Side-chain changes in an antibody Fv modelled against 5-hydroxyisourate hydrolase

The starting design is an antibody Fv that sits across several strands and neighbouring loops of a bacterial 5-hydroxyisourate hydrolase. All structures here are predicted, and every verdict on binding is computed from their interfaces rather than measured.

Target sequence: MAGITTHVLDTDRGRPAAGVRIDFSVLDNGQWRLIKSVVTNADGRTDGPLLPADKAETGQYQLEFHVDQYFQSRPGTSEADIFIDNPVVRFAVFDAKQHYHVPMLCAPSSFTTYRGS

Starting design: VH: QVQLVQSGAEVKKPGSSVKVSCKASGYTFDLYSISWVRQAPGQGLEYLGIIDVLKDTTNYNEKFKGRVTITADKSTSTAYMELSSLRSEDTAVYYCARDGPFEVEGLGPLDVWGQGTMVTVSS VL: DVVMTQSPLSLPVTLGQPASISCRSSQSLRAGDLPDWLYWFQQRPGQSPRRLIYEGSNRDSGVPDRFSGSGSGTDFTLKISRVEAEDVGVYYCMQSFTSPYTFGQGTKLEIK

Here is the predicted structure of the unmutated complex.
């Protein structure tokens, strides 16, 4: 099974990050082409995969996580504590038959991402 | 219900400017983009440009470069399009339309349209 | 700019009969196996445009199933299986593959 998925967690509060806009792009002829923009649901997930298994191809992809707007709208968050600008995660799909899960664990001052399986 | 409500019709002299408003409701304005499209009488549709409200970035059709300015006010959920140095050829209905986040189902450019604003440029 | 060419530009149709509108782009609107960046709009007389079809073939919510989109790459078709009186208006294809968005010239559907 192939496909590209994500999950956004607010590690500062220990909960899913709902309402985070994510811009998903592919590298096309030397330029980033926007495939779609999505907003995370109450579980911090997208309502479907960013790229379904039957549409996956090898290539270079990127996710831009608009966590700044999320933290600015989160109650009890000082704007002065928001250090991380909206992270951009670039990754390669080498085998279109594999599933690629790219979670975003974020706080106002730090983030972690990795390839899940 | 998602709605885009535009300001009323305007009559302008050549060489002046017009600013059309587009008030959004029924969704989280800050997370979406707003595009502007016009239609001259009896003619087709012509794209003017877009503002990504979240990023506060714009992209304009080069045809209108230097004459069009698109802005947004998050506090009032309102987008604006200003067209300067008006000519008689700018007489048209001007539409705003939501350019949404793209998801697997039902989203993409220009999914919800305003009612249109007639701008008449005459001497 | 990507040129979008519609045919026919005028389409008189008898009620209950099928209608077909062609749209051709000057370049491919597809990257790999991703969906085509092609959209169809309907503009009824005196109204704002309304999106009918997104990504070449998917009906928007609330669009009757008598409307269908097909094609890929550079050649696209909008079909209405049985034309109803409410279908009168102008139909536009649009590409969002490259900036600026560009529309076809429009196809005026009329009941004869």
């Amino acid at each position: 099974m192939a496909g590209i998925t994500t999950h956004v967690l607010d590690t500062d509060r220990g909960r899913p990050a709902a309402g985070v806009r994510i811009d998903f792009s592919v590298l096309d002829n030397g330029q980033w082409r926007l495939i779609k923009s999505v907003v995370t649901n109450a579980d911090g997930r997208t309502d479907g995969p960013l790229l379904p298994a039957d549409k996956a191809e090898t290539g270079q992809y990127q996710l831009e996580f608009h966590v700044d707007q999320y933290f600015q709208s989160r109650p009890g968050t000082s704007e002065a504590d928001i250090f991380i600008d909206n992270p951009v995660v670039r990754f390669a799909v080498f085998d279109a038959k594999q599933h690629y899960h790219v979670p975003m664990l974020c706080a106002p001052s730090s983030f972690t991402t990795y390839r899940g399986s | 219900q998602v709605q885009l409500v535009q300001s009323g019709a305007e009559v302008k002299k050549p060489g002046s400017s017009v600013k059309v408003s587009c008030k959004a409701s029924g969704y989280t304005f800050d997370l979406y983009s707003i595009s502007w499209v016009r239609q001259a009488p009896g003619q087709g549709l012509e794209y003017l440009g877009i503002i990504d409200v979240l990023k506060d970035t714009t992209n304009y059709n080069e045809k209108f470069k230097g004459r069009v300015t698109i802005t947004a006010d998050k506090s009032t959920s309102t987008a604006y399009m200003e067209l300067s140095s008006l000519r008689s050829e700018d007489t048209a209905v001007y539409y705003c339309a939501r350019d949404g986040p793209f998801e697997v189902e039902g989203l993409g450019p220009l999914d919800v349209w305003g009612q249109g604003t007639m701008v008449t440029v005459s001497s | 700019d990507v040129v979008m060419t519609q045919s026919p530009l005028s389409l008189p149709v008898t009620l209950g009969q099928p209608a077909s509108i062609s749209c051709r782009s000057s370049q491919s609107l597809r990257a790999g196996d991703l969906p085509d960046w092609l959209y169809w709009f309907q503009q009824r007389p005196g109204q704002s445009p309304r999106r009918l079809i997104y990504e070449g073939s998917n009906r928007d919510s609330g669009v009757p199933d008598r409307f269908s989109g097909s094609g890929s790459g550079t050649d696209f078709t909008l079909k209405i299986s049985r034309v109803e009186a409410e279908d009168v208006g102008v139909y536009y294809c649009m590409q969002s593959f490259t900036s600026p968005y560009t529309f076809g010239q429009g196809t005026k559907l009329e009941i004869k």

Numbering runs sequentially along each chain and follows no antibody scheme. Heavy L31, D52 and L54 gather around target R21, heavy K55 pairs with target D23 and E64, and heavy P101 and F102 lie along the target strand from K36 to V39. Light W37 and F97 rest on target R33, light L34 on target I35, and light D33 on target E57. This is the first template, meaning the best design so far, from which each new design is made and against which it is judged.

Design 1 combines heavy D52F, heavy F102I and light L34W, and predicted affinity falls. The changes remove the carboxylate that pairs with target R21, take away the ring lying on target K36 and add bulk beside target I35. No reliable binding position emerges, so the loss cannot be divided among them.

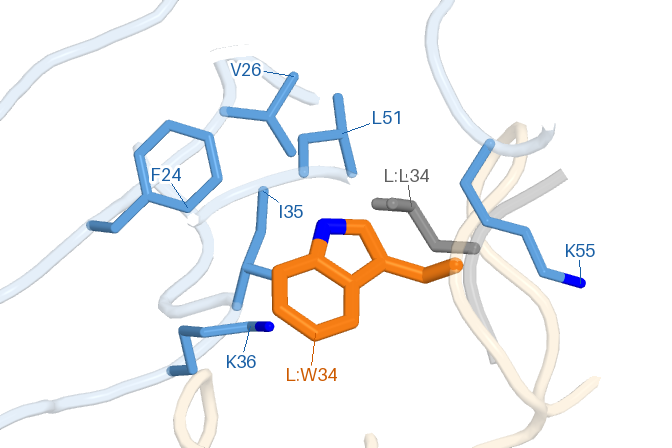
Light L34W overlaid on the template's pose near target V26, I35 and L51, with the old side chain gray, the new one orange and target residues blue. In every panel, a dashed line is a polar contact in that particular model; the text goes by what most predictions agree on, which may be fewer bonds.

With heavy L54Y in design 2, predicted affinity falls. The leucine nestles against target R21, H66 and Q69. Tyrosine is longer and more rigid and may fit that space poorly, though its own contacts are uncertain.

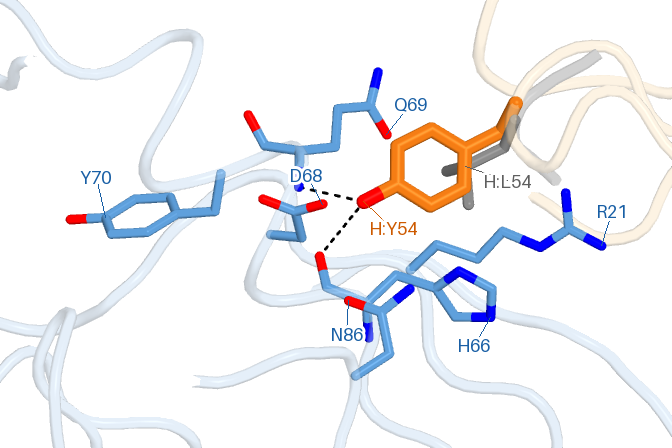
Heavy L54Y near target R21, H66 and Q69.

Design 3 carries light S96A, which lowers predicted affinity. The serine has no consistent contact with the target and the new complex is poorly defined, so contacts do not explain the result. The hydroxyl might help shape its own loop.

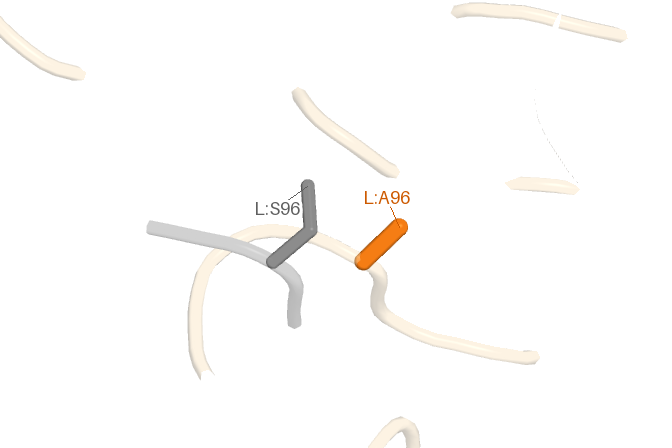
Light S96A, with no target residue near enough to draw.

Heavy D30M, D52S and E103Y come together in design 4, and predicted affinity drops. In the template, heavy D30 has no regular partner, heavy D52 forms a salt bridge with target R21, and heavy E103 sits near the like charge of target D47. Losing the bridge may outweigh any relief from repulsion, but the pose is uncertain and no change is isolated.

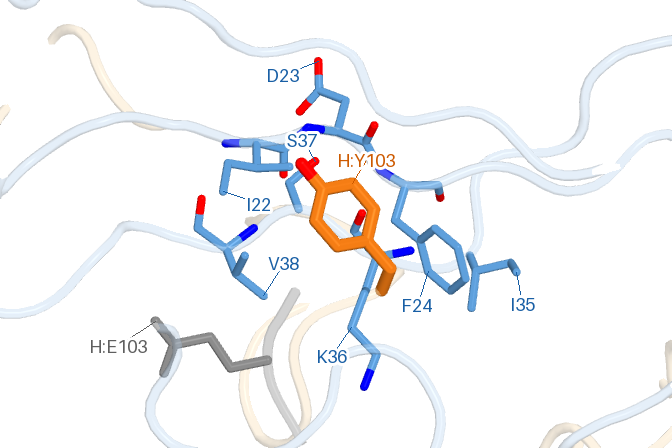
Heavy E103Y overlaid on the template's pose near target K36, S37 and V38.

Design 5 makes heavy F102I alone, and predicted affinity falls. Phenylalanine offers a broad, flat surface to the long side chain of target K36. Branched isoleucine probably cannot reproduce that fit despite being hydrophobic, although the model does not settle on a position for it.

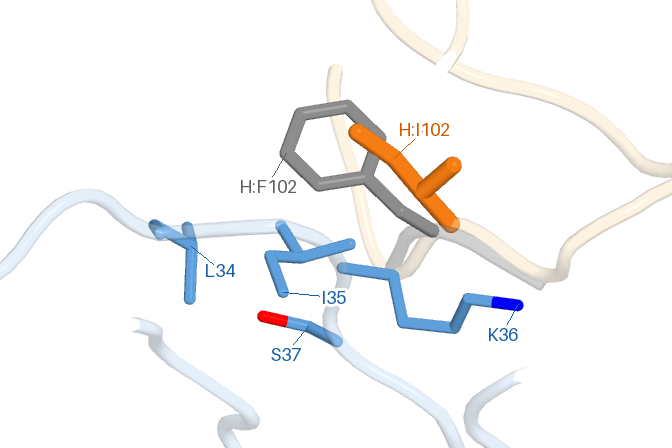
Heavy F102I beside target I35, K36 and S37.

For design 6, with heavy D52S, heavy F102V and light R30S, predicted affinity goes down. Removing the arginine should ease repulsion from target K55, but the design also gives up the bridge to target R21 and the ring on target K36. Those losses plausibly dominate, though there is no dependable pose to show it.

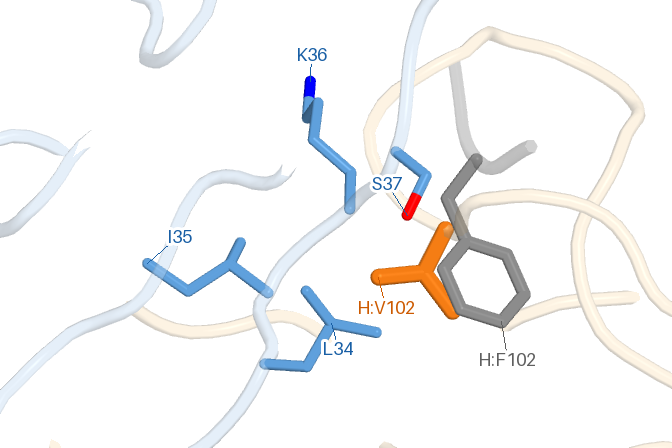
Heavy F102V overlaid on the template's pose beside target I35, K36 and S37.

Heavy L31N, in design 7, reduces predicted affinity. The leucine leans on target V39 while its backbone hydrogen-bonds to target R21. Asparagine could in principle keep the backbone bond, so its poorer match to a nonpolar valine is the likelier cause. Its placement is unresolved.

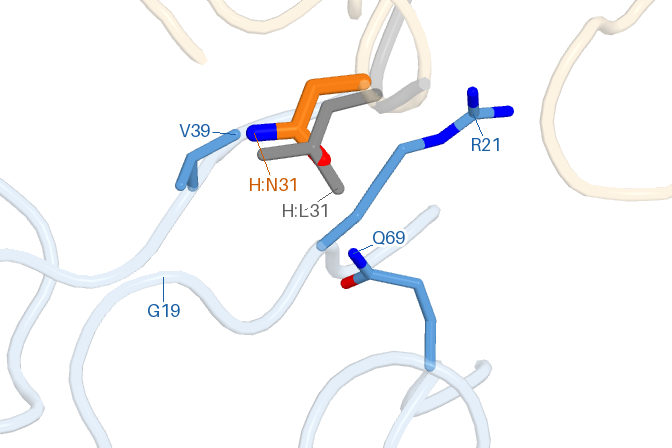
Heavy L31N overlaid on the template's pose near target R21, V39 and Q69.

Design 8 carries light A31I, and predicted affinity rises sharply. Alanine only grazes target D28 and R33, whereas isoleucine reaches far enough to pack against D28. Nearby, light L34 gains contacts with target V26, E57 and Y61, which suggests that the larger side chain helps seat the whole loop. This design becomes the template.

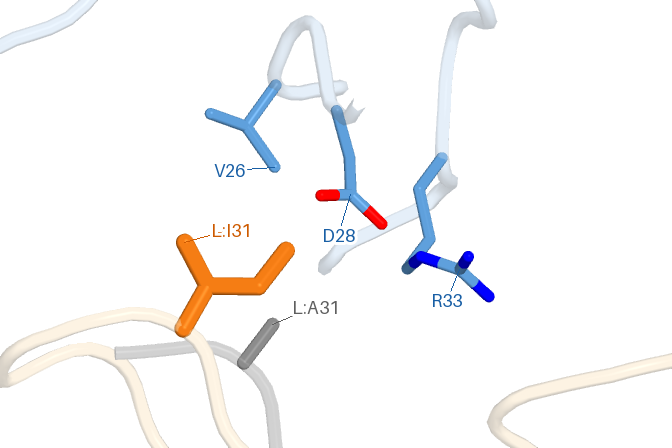
Light A31I near target V26, D28 and R33.

With heavy K55R in design 9, predicted affinity falls steeply. The lysine bridges target D23 and E64 and rests on target H66, despite the positive charge of target R21 close by. Arginine keeps the charge yet yields no reliable pose. Its broad guanidinium group may fit badly between the acids or crowd R21.

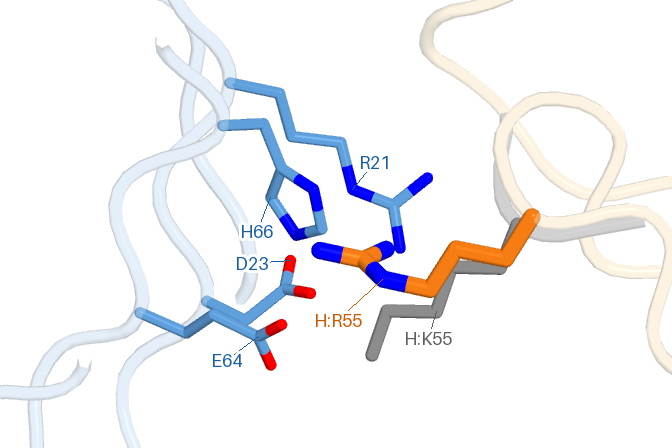
Heavy K55R overlaid on the template's pose among target R21, D23, E64 and H66.

Design 10 makes heavy K55F, and predicted affinity drops far below the template's. A ring might lie against target H66, but it cannot replace either salt bridge, and its position is uncertain. Taken with arginine, this suggests that the site needs both the charge and the slender shape of lysine.

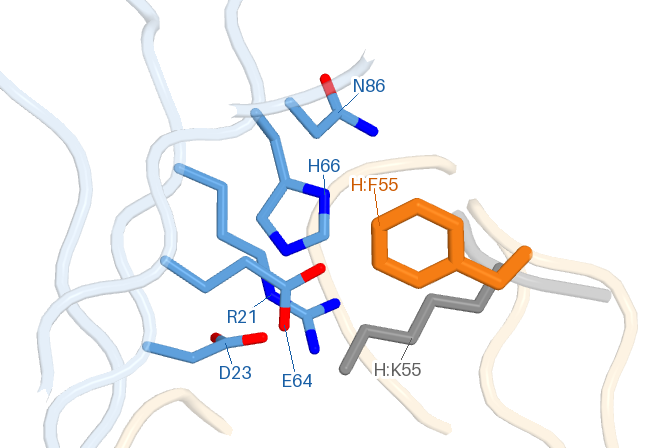
Heavy K55F overlaid on the template's pose among target R21, D23, E64 and H66.

Heavy K55N, light W37N and light F97Q make up design 11, whose predicted affinity falls sharply. Besides the lysine's salt bridges, it removes two aromatic rings from target R33. The tryptophan also covers target L34 and I35 and hydrogen-bonds to the backbone of that leucine. Small amides are unlikely to replace so much surface, but the complex is ill defined and each change's share is unknown.

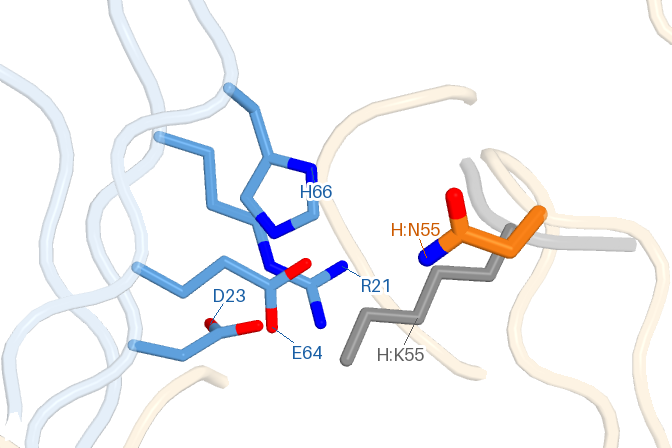
Heavy K55N overlaid on the template's pose near target D23, E64 and H66.

Design 12 carries heavy D30S, and predicted affinity holds about level. Neither residue keeps a contact with the target, which fits a position that contributes little to the interface. The template retains its aspartate.

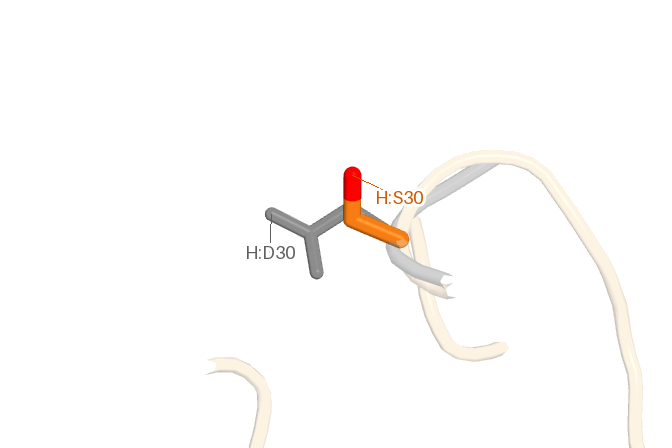
Heavy D30S, with no target residue within drawing range.

In design 13, heavy P101T, light L34Y and light F97M bring a large fall in predicted affinity. In the template, the proline lies against target R21 and S37 through V39, the leucine sits among target V26, I35, L51, E57 and Y61, and the phenylalanine covers target R33. Reshaping any of these fitted surfaces could be costly, and no trustworthy pose separates them.

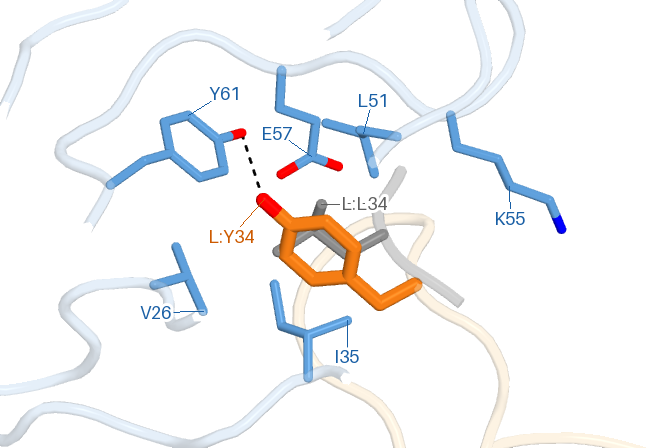
Light L34Y among target V26, I35, L51, E57 and Y61.

Design 14 joins heavy G100T with light L34W and W37D, and predicted affinity falls a long way. The glycine only brushes target S37, though threonine could strain its loop. Tryptophan may overfill the leucine's site, while aspartate lacks the ring that spans target R33 to I35. With the binding position unresolved, all of these remain possibilities.

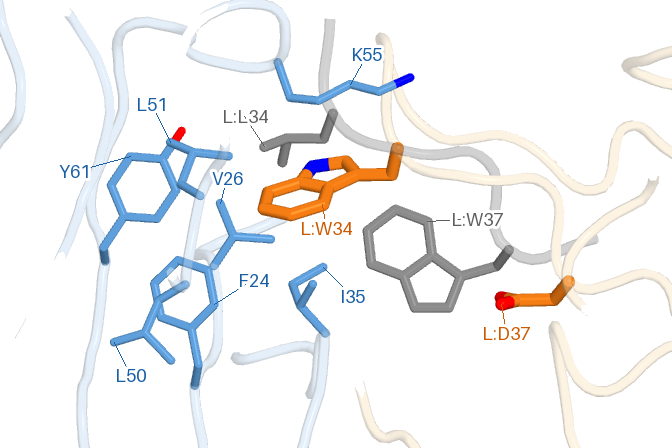
Light L34W and W37D near target V26, I35, L51 and Y61.

With light D33N in design 15, predicted affinity rises. The aspartate places a negative charge beside target E57. Asparagine, similar in size but neutral, keeps the backbone hydrogen bond to E57 and the packing against target K55. It also packs against E57 and hydrogen-bonds to the backbone of target D54 and A56, while heavy L31 gains contact with target Q69. Trading repulsion for a hydrogen-bond donor probably explains the gain, and this design becomes the template.

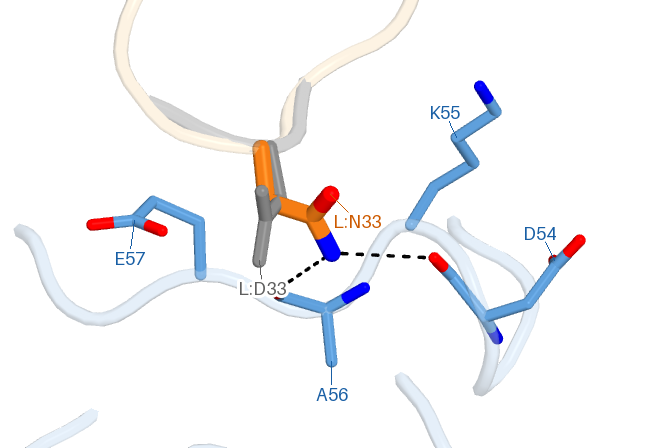
Light D33N beside target D54, K55, A56 and E57.

Design 16 combines heavy E103G, heavy L107Q and light T98E, and predicted affinity goes up. Glycine removes a negative charge near target D47, and light E98 forms a salt bridge with target R33, which the threonine hardly reaches. Heavy Q107 gives up the leucine's contact with target K36, while heavy F102 regains its packing there. Both charge changes look favourable, but none of the three is tested alone. All are carried forward.

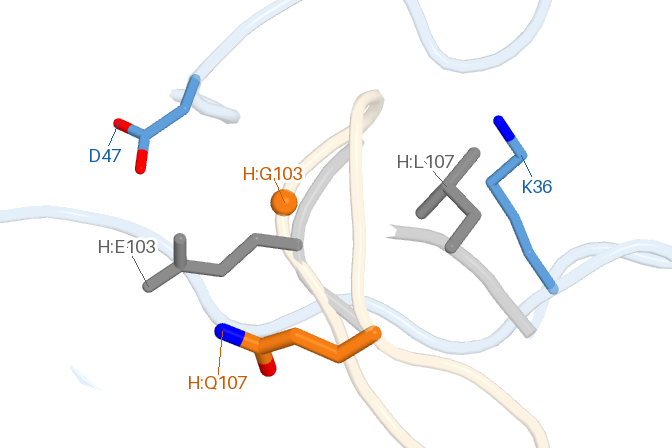
Heavy E103G and L107Q near target K36 and D47.

Design 16 is the best overall, with a confidently modelled interface and predicted affinity far above that of the start. It carries heavy E103G and L107Q together with light A31I, D33N and T98E.

Final design: VH: QVQLVQSGAEVKKPGSSVKVSCKASGYTFDLYSISWVRQAPGQGLEYLGIIDVLKDTTNYNEKFKGRVTITADKSTSTAYMELSSLRSEDTAVYYCARDGPFGVEGQGPLDVWGQGTMVTVSS VL: DVVMTQSPLSLPVTLGQPASISCRSSQSLRIGNLPDWLYWFQQRPGQSPRRLIYEGSNRDSGVPDRFSGSGSGTDFTLKISRVEAEDVGVYYCMQSFESPYTFGQGTKLEIK

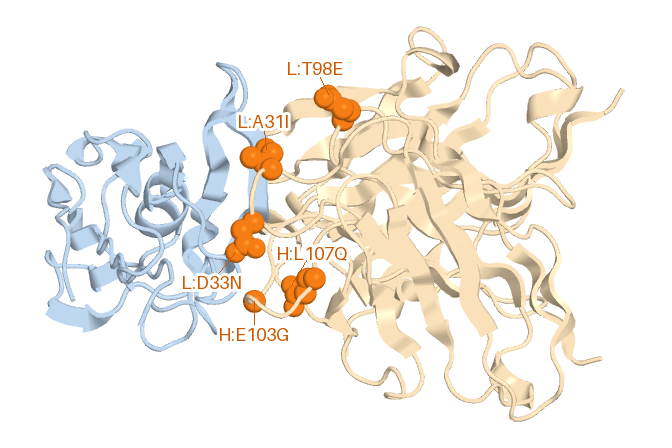
The whole final complex, with the target pale blue, the binder pale orange and side chains that differ from the start as orange spheres.

On the heavy chain, the predictions favour lysine at 55 between target D23 and E64, leucines at 31 and 54 around target R21, V39 and H66, and phenylalanine at 102 on target K36. On the light chain, they favour a larger aliphatic residue at 31 against target D28 and a neutral hydrogen-bond donor at 33 beside the target loop from D54 to E57. Single changes support each of these preferences.

Contacts and combined changes give weaker support to acids at heavy 52 and light 98, facing target R21 and R33 respectively, and to proline at heavy 101, leucine at light 34 and aromatic rings at light 37 and 97. The predictions argue against placing an acid beside target E57, and perhaps D47, and against dropping the serine at light 96. They also discourage replacing a well-fitted side chain with one of a different shape, even when its charge or hydrophobic character is kept.